The target is the ribosome-associated heat shock protein Hsp15, from Pseudomonadota.

Target sequence: MAKTGGGRSGAGKAKEGRGGNAPASTVPASGIRAGSKPKLRLDKWLWQARFFKTRTLAALVVEEGHIRVNGTPVSRPSREVGPGDVLTFPQGRNIRLIRVLGTGVRRGPASEAQALFLDLDAPVVTPQRLE

Starting minibinder: QEKKKKRRKLSKKERRELLKSLKEYRKKLWKIQEQLERAIIGGEGSEEEKRRLKKEYMRLYEEKMELREKYQ

Here is the predicted structure of the unmutated complex.
Amino acid sequence: MAKTGGGRSGAGKAKEGRGGNAPASTVPASGIRAGSKPKLRLDKWLWQARFFKTRTLAALVVEEGHIRVNGTPVSRPSREVGPGDVLTFPQGRNIRLIRVLGTGVRRGPASEAQALFLDLDAPVVTPQRLE
Amino acid sequence: QEKKKKRRKLSKKERRELLKSLKEYRKKLWKIQEQLERAIIGGEGSEEEKRRLKKEYMRLYEEKMELREKYQ
Repeated sequence: MAKTGGGRSGAGKAKEGRGGNAPASTVPASGIRAGSKPKLRLDKWLWQARFFKTRTLAALVVEEGHIRVNGTPVSRPSREVGPGDVLTFPQGRNIRLIRVLGTGVRRGPASEAQALFLDLDAPVVTPQRLE
Repeated sequence: QEKKKKRRKLSKKERRELLKSLKEYRKKLWKIQEQLERAIIGGEGSEEEKRRLKKEYMRLYEEKMELREKYQ
């Protein structure tokens, strides 16, 4: 009565990682898929989001221990961050509190950088006739 | 006439004091960051409290950076 399906020794021909964790529906590498958000090094992300002019400057700020990620000080510029992470760090003459909304593939223009984060310290804007 | 050799004596003692001071500043800055996170993310700080904490943070941060530059 016992049935063994393992008559073949080469059961692992089809990239067995696919058999266990294949998504229900594989989509192209386009941005349409929102299931798995990529992560990026902290120093690269800070530069990509235009908080610092160079990656080297961003890495220095991280190494000095002035940046907190999710309430924990970090000192490694290679610490990975991704959507949902909260960062607290000095920039210029201000301290920034932001939530990462995404990681880009390049350092684009300012409008693209603004889409990468949400400013958590932006109080309700005073209504104005013309801003 | 007395030419002070500050350089030799000054660099050893001042370096040790500087490193200790930088460490103390970093501890204070971390505490203020935590307070800011609670006030802003937790939604419980008044605008006046947030401004006070930010001003204190930036004052200490600038003092620390000035001390660090003296070491260089």

All structures and binding outcomes described here were computed, and none was measured.

The first variant made the change K64R on the binder's second helix, where Lys64 formed a hydrogen bond with the target's His66. It ranked better than the starting sequence and became the working design. Arg64 kept the hydrogen bond and also rested against the histidine, so the gain may have come from the broader, flatter surface that arginine offers to a ring.

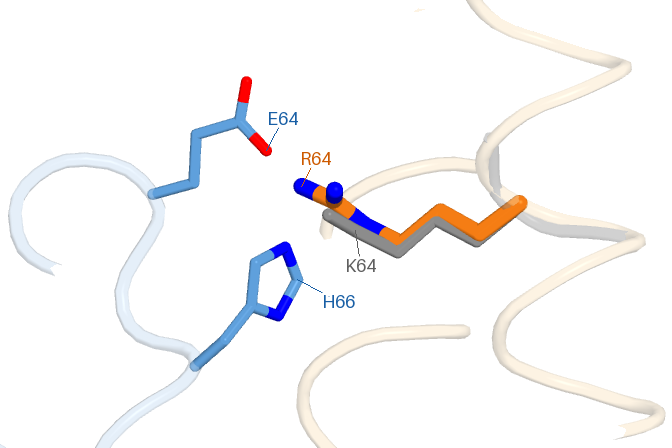
K64R beside target Glu64 and His66, with the old side chain in gray, the new one in orange and the target's residues in blue. The close-ups each come from a single predicted structure, whose polar contacts are dashed; the text follows the consensus of the predictions, so the two can differ.

On the same helix, M58S shortened a methionine that lay against the target's Arg93 and Asn94. This variant was predicted to bind far worse, and the methionine stayed. Ser58 reached only Arg93, and among other shifts, binder Trp30 lost its hydrogen bond to the backbone of target Gly65. Serine was probably too small to cover this target loop as methionine had.

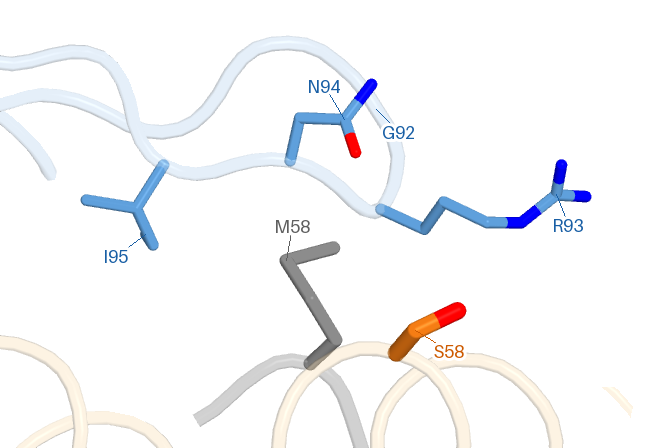
M58S with target Gly92, Arg93, Asn94 and Ile95.

Next door, Y57M replaced a tyrosine that sat against the target's Pro90 and Ile95. It ranked far worse than the working design and was dropped. The complex could not be modelled with confidence, so the methionine's contacts are unknown. One possibility is that these nonpolar target residues need a broad, rigid ring, which a flexible chain cannot imitate.

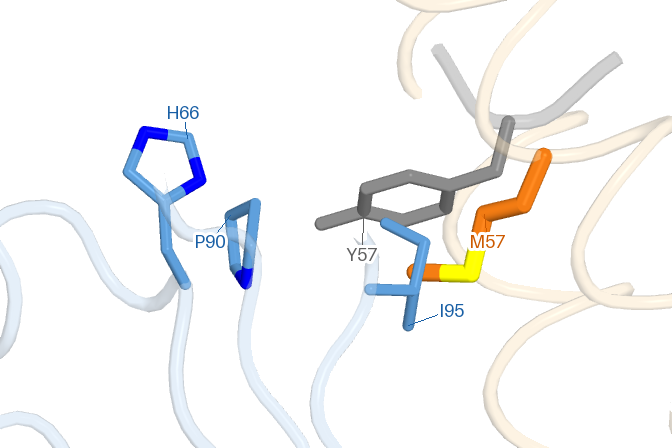
Y57M shown with target His66, Pro90 and Ile95.

On the binder's first helix, R26L changed an arginine that only grazed the target's Glu64. The variant outperformed the working design in silico, and R26L was carried forward alongside K64R. Leu26 settled against target Gly65. Glycine leaves its backbone accessible, and a compact nonpolar side chain may have fitted there more usefully than a long, charged one making a marginal contact.

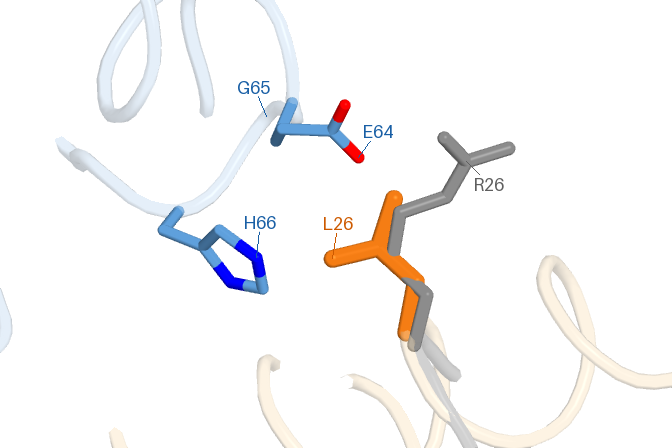
R26L near target Glu64, Gly65 and His66.

About a turn along that helix, L29E put an acid in place of a leucine that lightly brushed the target's His66. Predicted binding was far worse, so Leu29 remained. Glu29 found no lasting partner on the target, and binder Arg64 stopped resting against His66. An unpaired charge may be costly at this edge of the interface, or the leucine may have helped hold the binder's helices together.

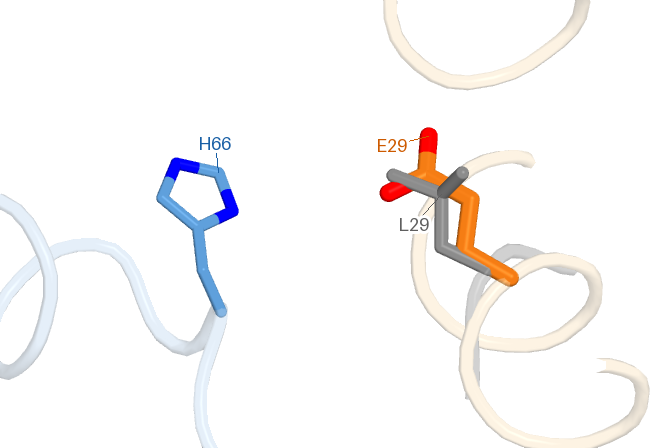
L29E next to target His66.

K55A trimmed a lysine on the second helix that had no consistent contact with the target. The variant ranked about level with the working design and was not adopted. Ala55 did not engage the target either, which suggests that the lysine's length and charge contributed little to the interface.

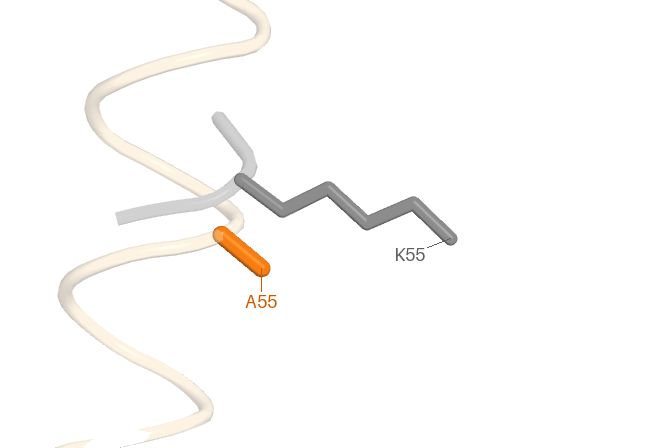
K55A, with no target residue close enough to be drawn.

K50I exchanged another second-helix lysine, also without a steady target partner, for a branched nonpolar residue. Predicted binding was essentially unchanged, and the working design kept Lys50. The isoleucine made no stable contact of its own, so its added hydrophobic surface apparently had nothing on the target to cover.

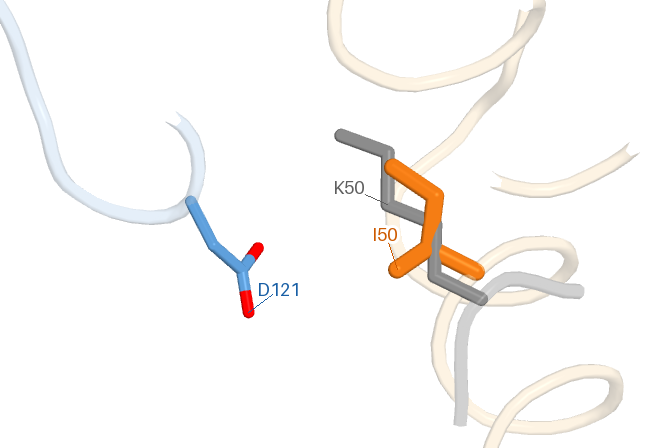
K50I shown with target Asp121.

In the loop at the binder's N-terminus, E2L replaced a glutamate that lay away from the target. This variant performed about the same in silico and was set aside. Leu2 was likewise out of contact, probably too remote for the switch from charged to nonpolar to matter.

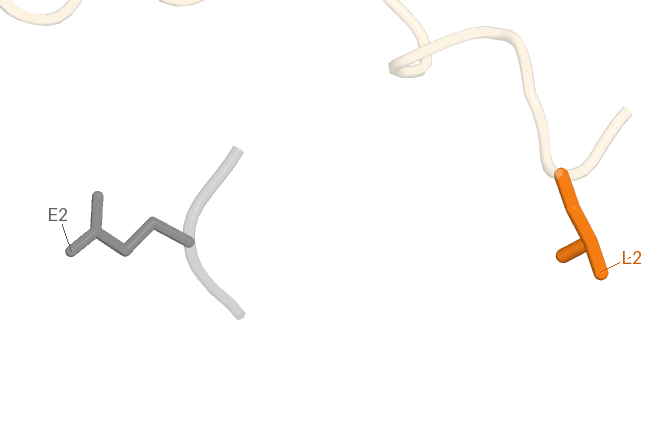
E2L, with the old binder laid onto the new pose and no target residue near enough to draw.

K54Y altered a second-helix lysine that leaned on the target's Ile95 and formed a salt bridge with its Asp121. The ranking hardly moved, and Lys54 was retained. Tyr54 offered Asp121 a hydrogen bond instead. Elsewhere, binder Leu29 gained contact with target His66 and Pro90 while binder Tyr61 lost it, so the gains and losses may have roughly cancelled.

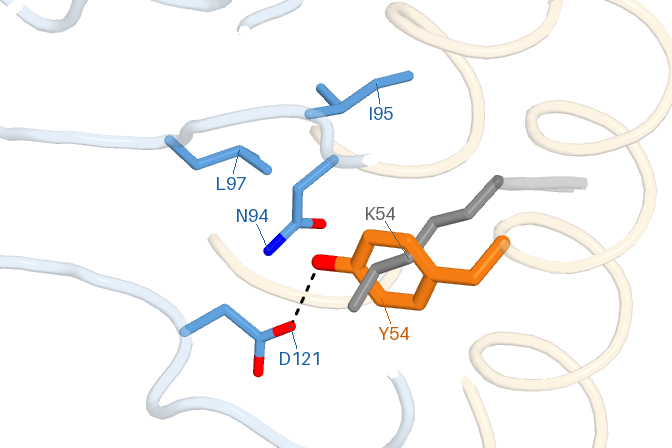
K54Y among target Asn94, Ile95, Leu97 and Asp121.

Back on the first helix, W30E replaced a tryptophan that donated a hydrogen bond to the backbone of target Gly65 and lay against target Pro73. It underperformed by a wide margin in silico and was discarded. Glu30 still touched Pro73, but the hydrogen bond was gone. A carboxylate is a poor partner for both a proline ring and a backbone carbonyl, making a chemical mismatch the likely problem.

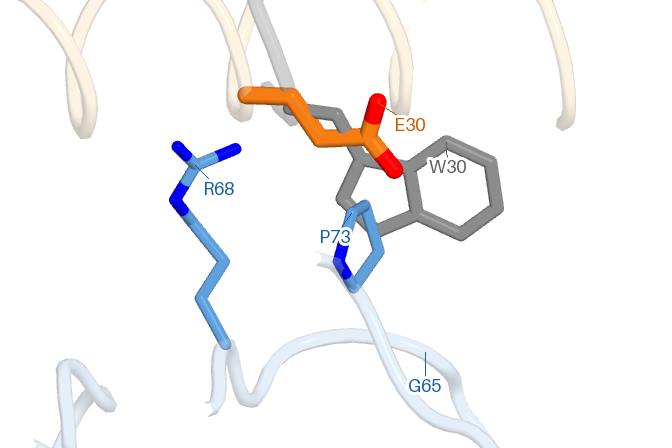
W30E facing target Gly65, Arg68 and Pro73.

Q33Y enlarged a first-helix glutamine that hydrogen-bonded to the backbone of target His66 and touched target Arg68 and Thr88. The variant ranked worse, leaving Gln33 in place. Tyr33 preserved those interactions and even reached the target's Phe89 and Ile95. However, binder Trp30 lost its backbone hydrogen bond, and binder Lys54 and Met58 slipped off target Ile95 and Asn94, respectively. The larger ring seems to have gained its contacts at the expense of the fit elsewhere.

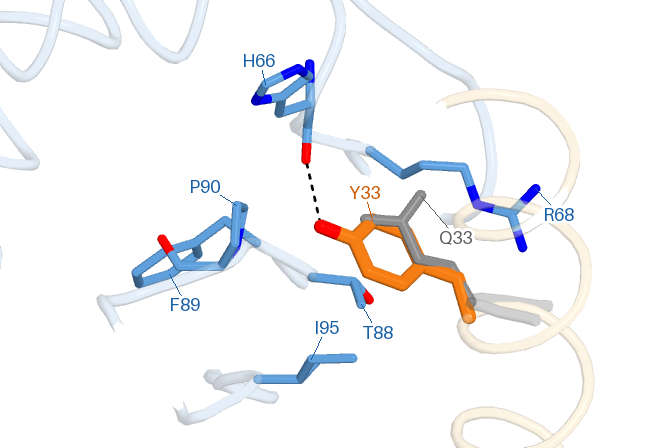
Q33Y with target His66, Arg68, Thr88, Phe89, Pro90 and Ile95.

L29I swapped the binder leucine that skimmed target His66 for its isomer. It was predicted to bind worse and was not kept. Ile29 touched His66 just as lightly, so its own contact does not explain the result. Other contacts rearranged, with binder Leu26 gaining His66 and binder Tyr61 losing it. Together with L29E, this hints that leucine's shape, as well as its nonpolar character, helps position the surrounding side chains.

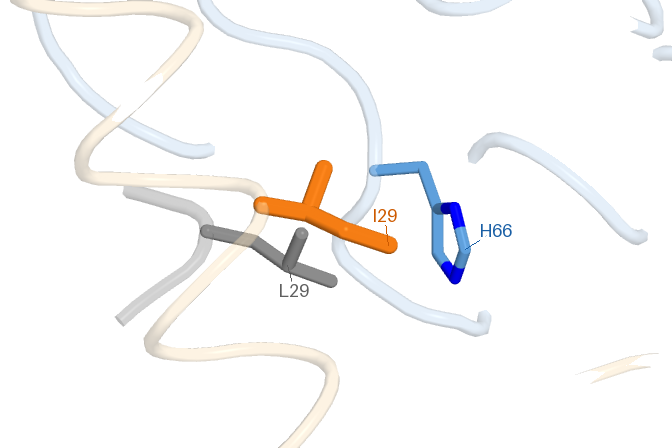
L29I beside target His66.

L36K introduced a positive charge on the first helix, where leucine had rested on the target's Ile95. The variant and the working design ranked about equally, so Leu36 stayed. Lys36 maintained that contact, added a hydrogen bond to the Ile95 backbone and formed a salt bridge with target Asp121. Meanwhile, binder Lys54 lost its hold on both residues. The new lysine appears to have taken over an existing job, with little net benefit.

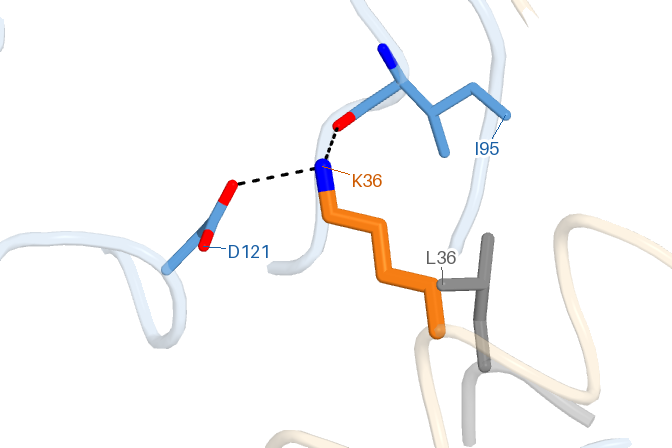
L36K near target Ile95 and Asp121.

W30L put a smaller nonpolar residue in place of the binder tryptophan that spanned the target's Gly65 backbone and Pro73. Predicted binding stayed about the same, and the working design kept Trp30. Leu30 could not make the hydrogen bond, but it nestled against target Arg68 and Pro73. The bond therefore looks replaceable when nonpolar contact is preserved, which points to glutamate's charge or polarity as the trouble in W30E.

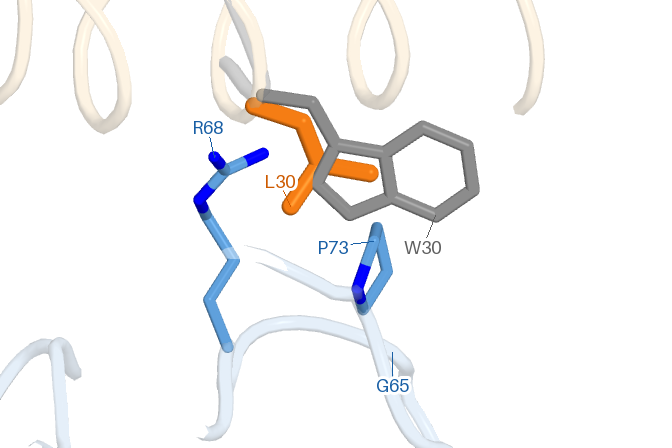
W30L with target Gly65, Arg68 and Pro73.

E37G removed a first-helix side chain that touched the target's Arg68, Thr88 and Leu97, forming a salt bridge with the arginine and a hydrogen bond with the threonine. The variant underperformed in silico and was left behind. Gly37 retained only a faint contact with Leu97. Binder Gln33 and the backbone of binder Trp30 picked up hydrogen bonds to target Arg68, but these apparently did not make up for the glutamate. Glycine's flexibility may also have weakened the helix.

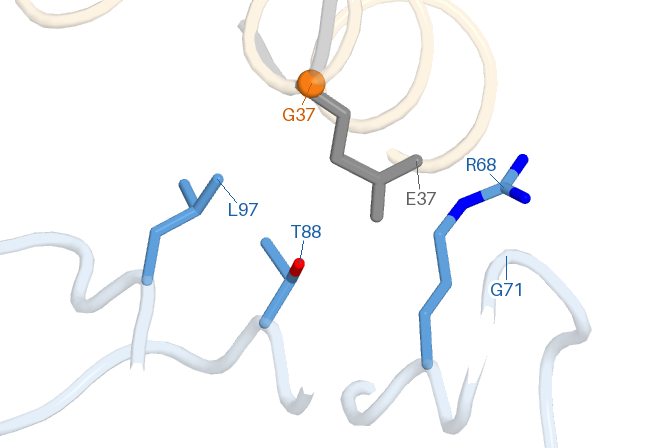
E37G opposite target Arg68, Gly71, Thr88 and Leu97.

Toward the end of the first helix, I40W replaced an isoleucine tucked against the target's Leu97, Leu120 and Asp121. It ranked far worse, so the isoleucine remained. Trp40 still touched Leu97 and Asp121, adding a hydrogen bond to the latter, but neither it nor binder Ile41 reached Leu120. The bulky ring probably kept this end of the helix from seating on the nonpolar patch.

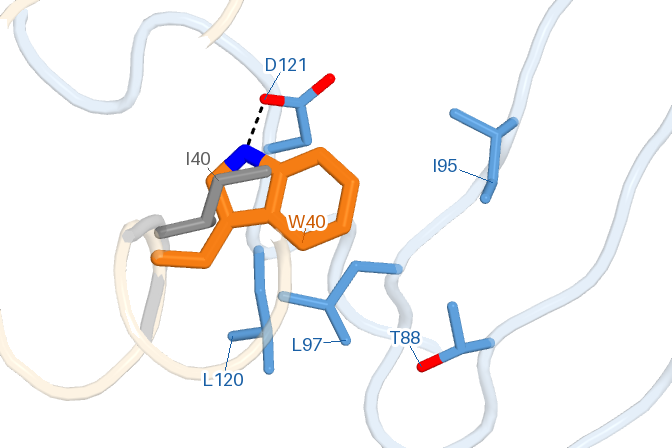
I40W among target Thr88, Ile95, Leu97, Leu120 and Asp121.

E37Y substituted an aromatic ring for the binder glutamate that paired with target Arg68, hydrogen-bonded to target Thr88 and touched target Leu97. This variant was predicted to bind far worse and was not carried forward. Tyr37 lay against the target's Asn70, Gly71 and Val86 instead, and losses elsewhere included the contact between binder Ile41 and target Leu120. Like glycine, tyrosine gave up the glutamate's polar interactions, and its bulk may have added a further penalty.

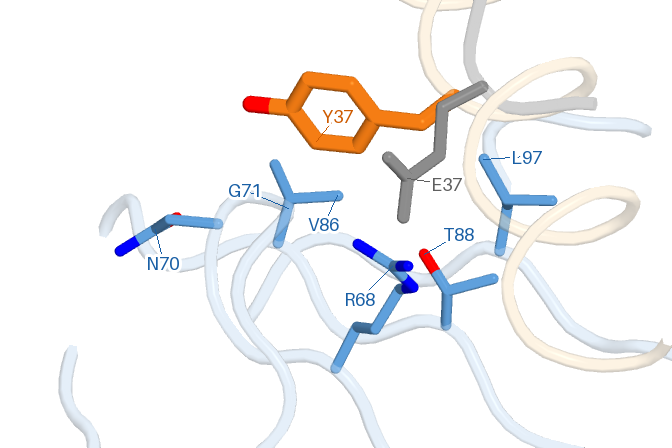
E37Y with target Arg68, Asn70, Gly71, Val86, Thr88 and Leu97.

The best design overall was R26L+K64R. It ranked far better than the starting minibinder, and its interface was predicted with confidence.

Final sequence: QEKKKKRRKLSKKERRELLKSLKEYLKKLWKIQEQLERAIIGGEGSEEEKRRLKKEYMRLYEERMELREKYQ

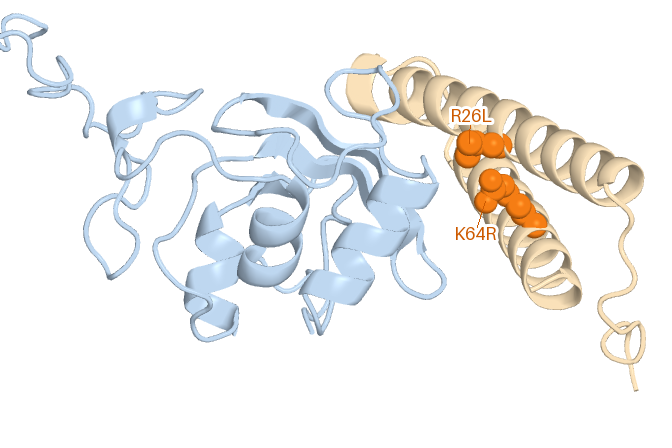
The whole final complex, with the target in pale blue, the binder in pale orange and the side chains of R26L+K64R as orange spheres.

Against Hsp15, the predictions favor a first helix that combines well-placed polar groups with closely fitting nonpolar ones. Binder Glu37 supplies an acid for target Arg68 and a hydrogen bond to target Thr88, while binder Gln33 reaches the backbone of target His66. Binder Leu36, Ile40 and Ile41 cover the target's Ile95, Leu97 and Leu120, although lysine was tolerated at position 36. Earlier in that helix, the preference is for leucine at 26 against target Gly65, leucine at 29 despite its slight contact, and tryptophan or leucine at 30 over target Pro73.

On the binder's second helix, the predictions favor aromatic Tyr57 against target Pro90 and Ile95, and the long Met58 along target Arg93 and Asn94. They prefer arginine at binder position 64, which in the final model lay against target His66 and formed a salt bridge with target Glu64. Either lysine or tyrosine at binder position 54 can partner target Asp121. Binder Tyr61 also touched target His66 and Pro90, and salt bridges joined binder Glu62 to target Arg93 and binder Arg68 to target Glu64, but no variant tested those positions.

The changes tried at binder positions 2, 50 and 55 made little computed difference. The predictions argue against glutamate at 29 or 30, isoleucine at 29, large rings at 33, 37 or 40, and cutting back the side chains at 37, 57 or 58. They favor preserving the existing fit, since extra contacts did not help when they displaced ones the binder already made.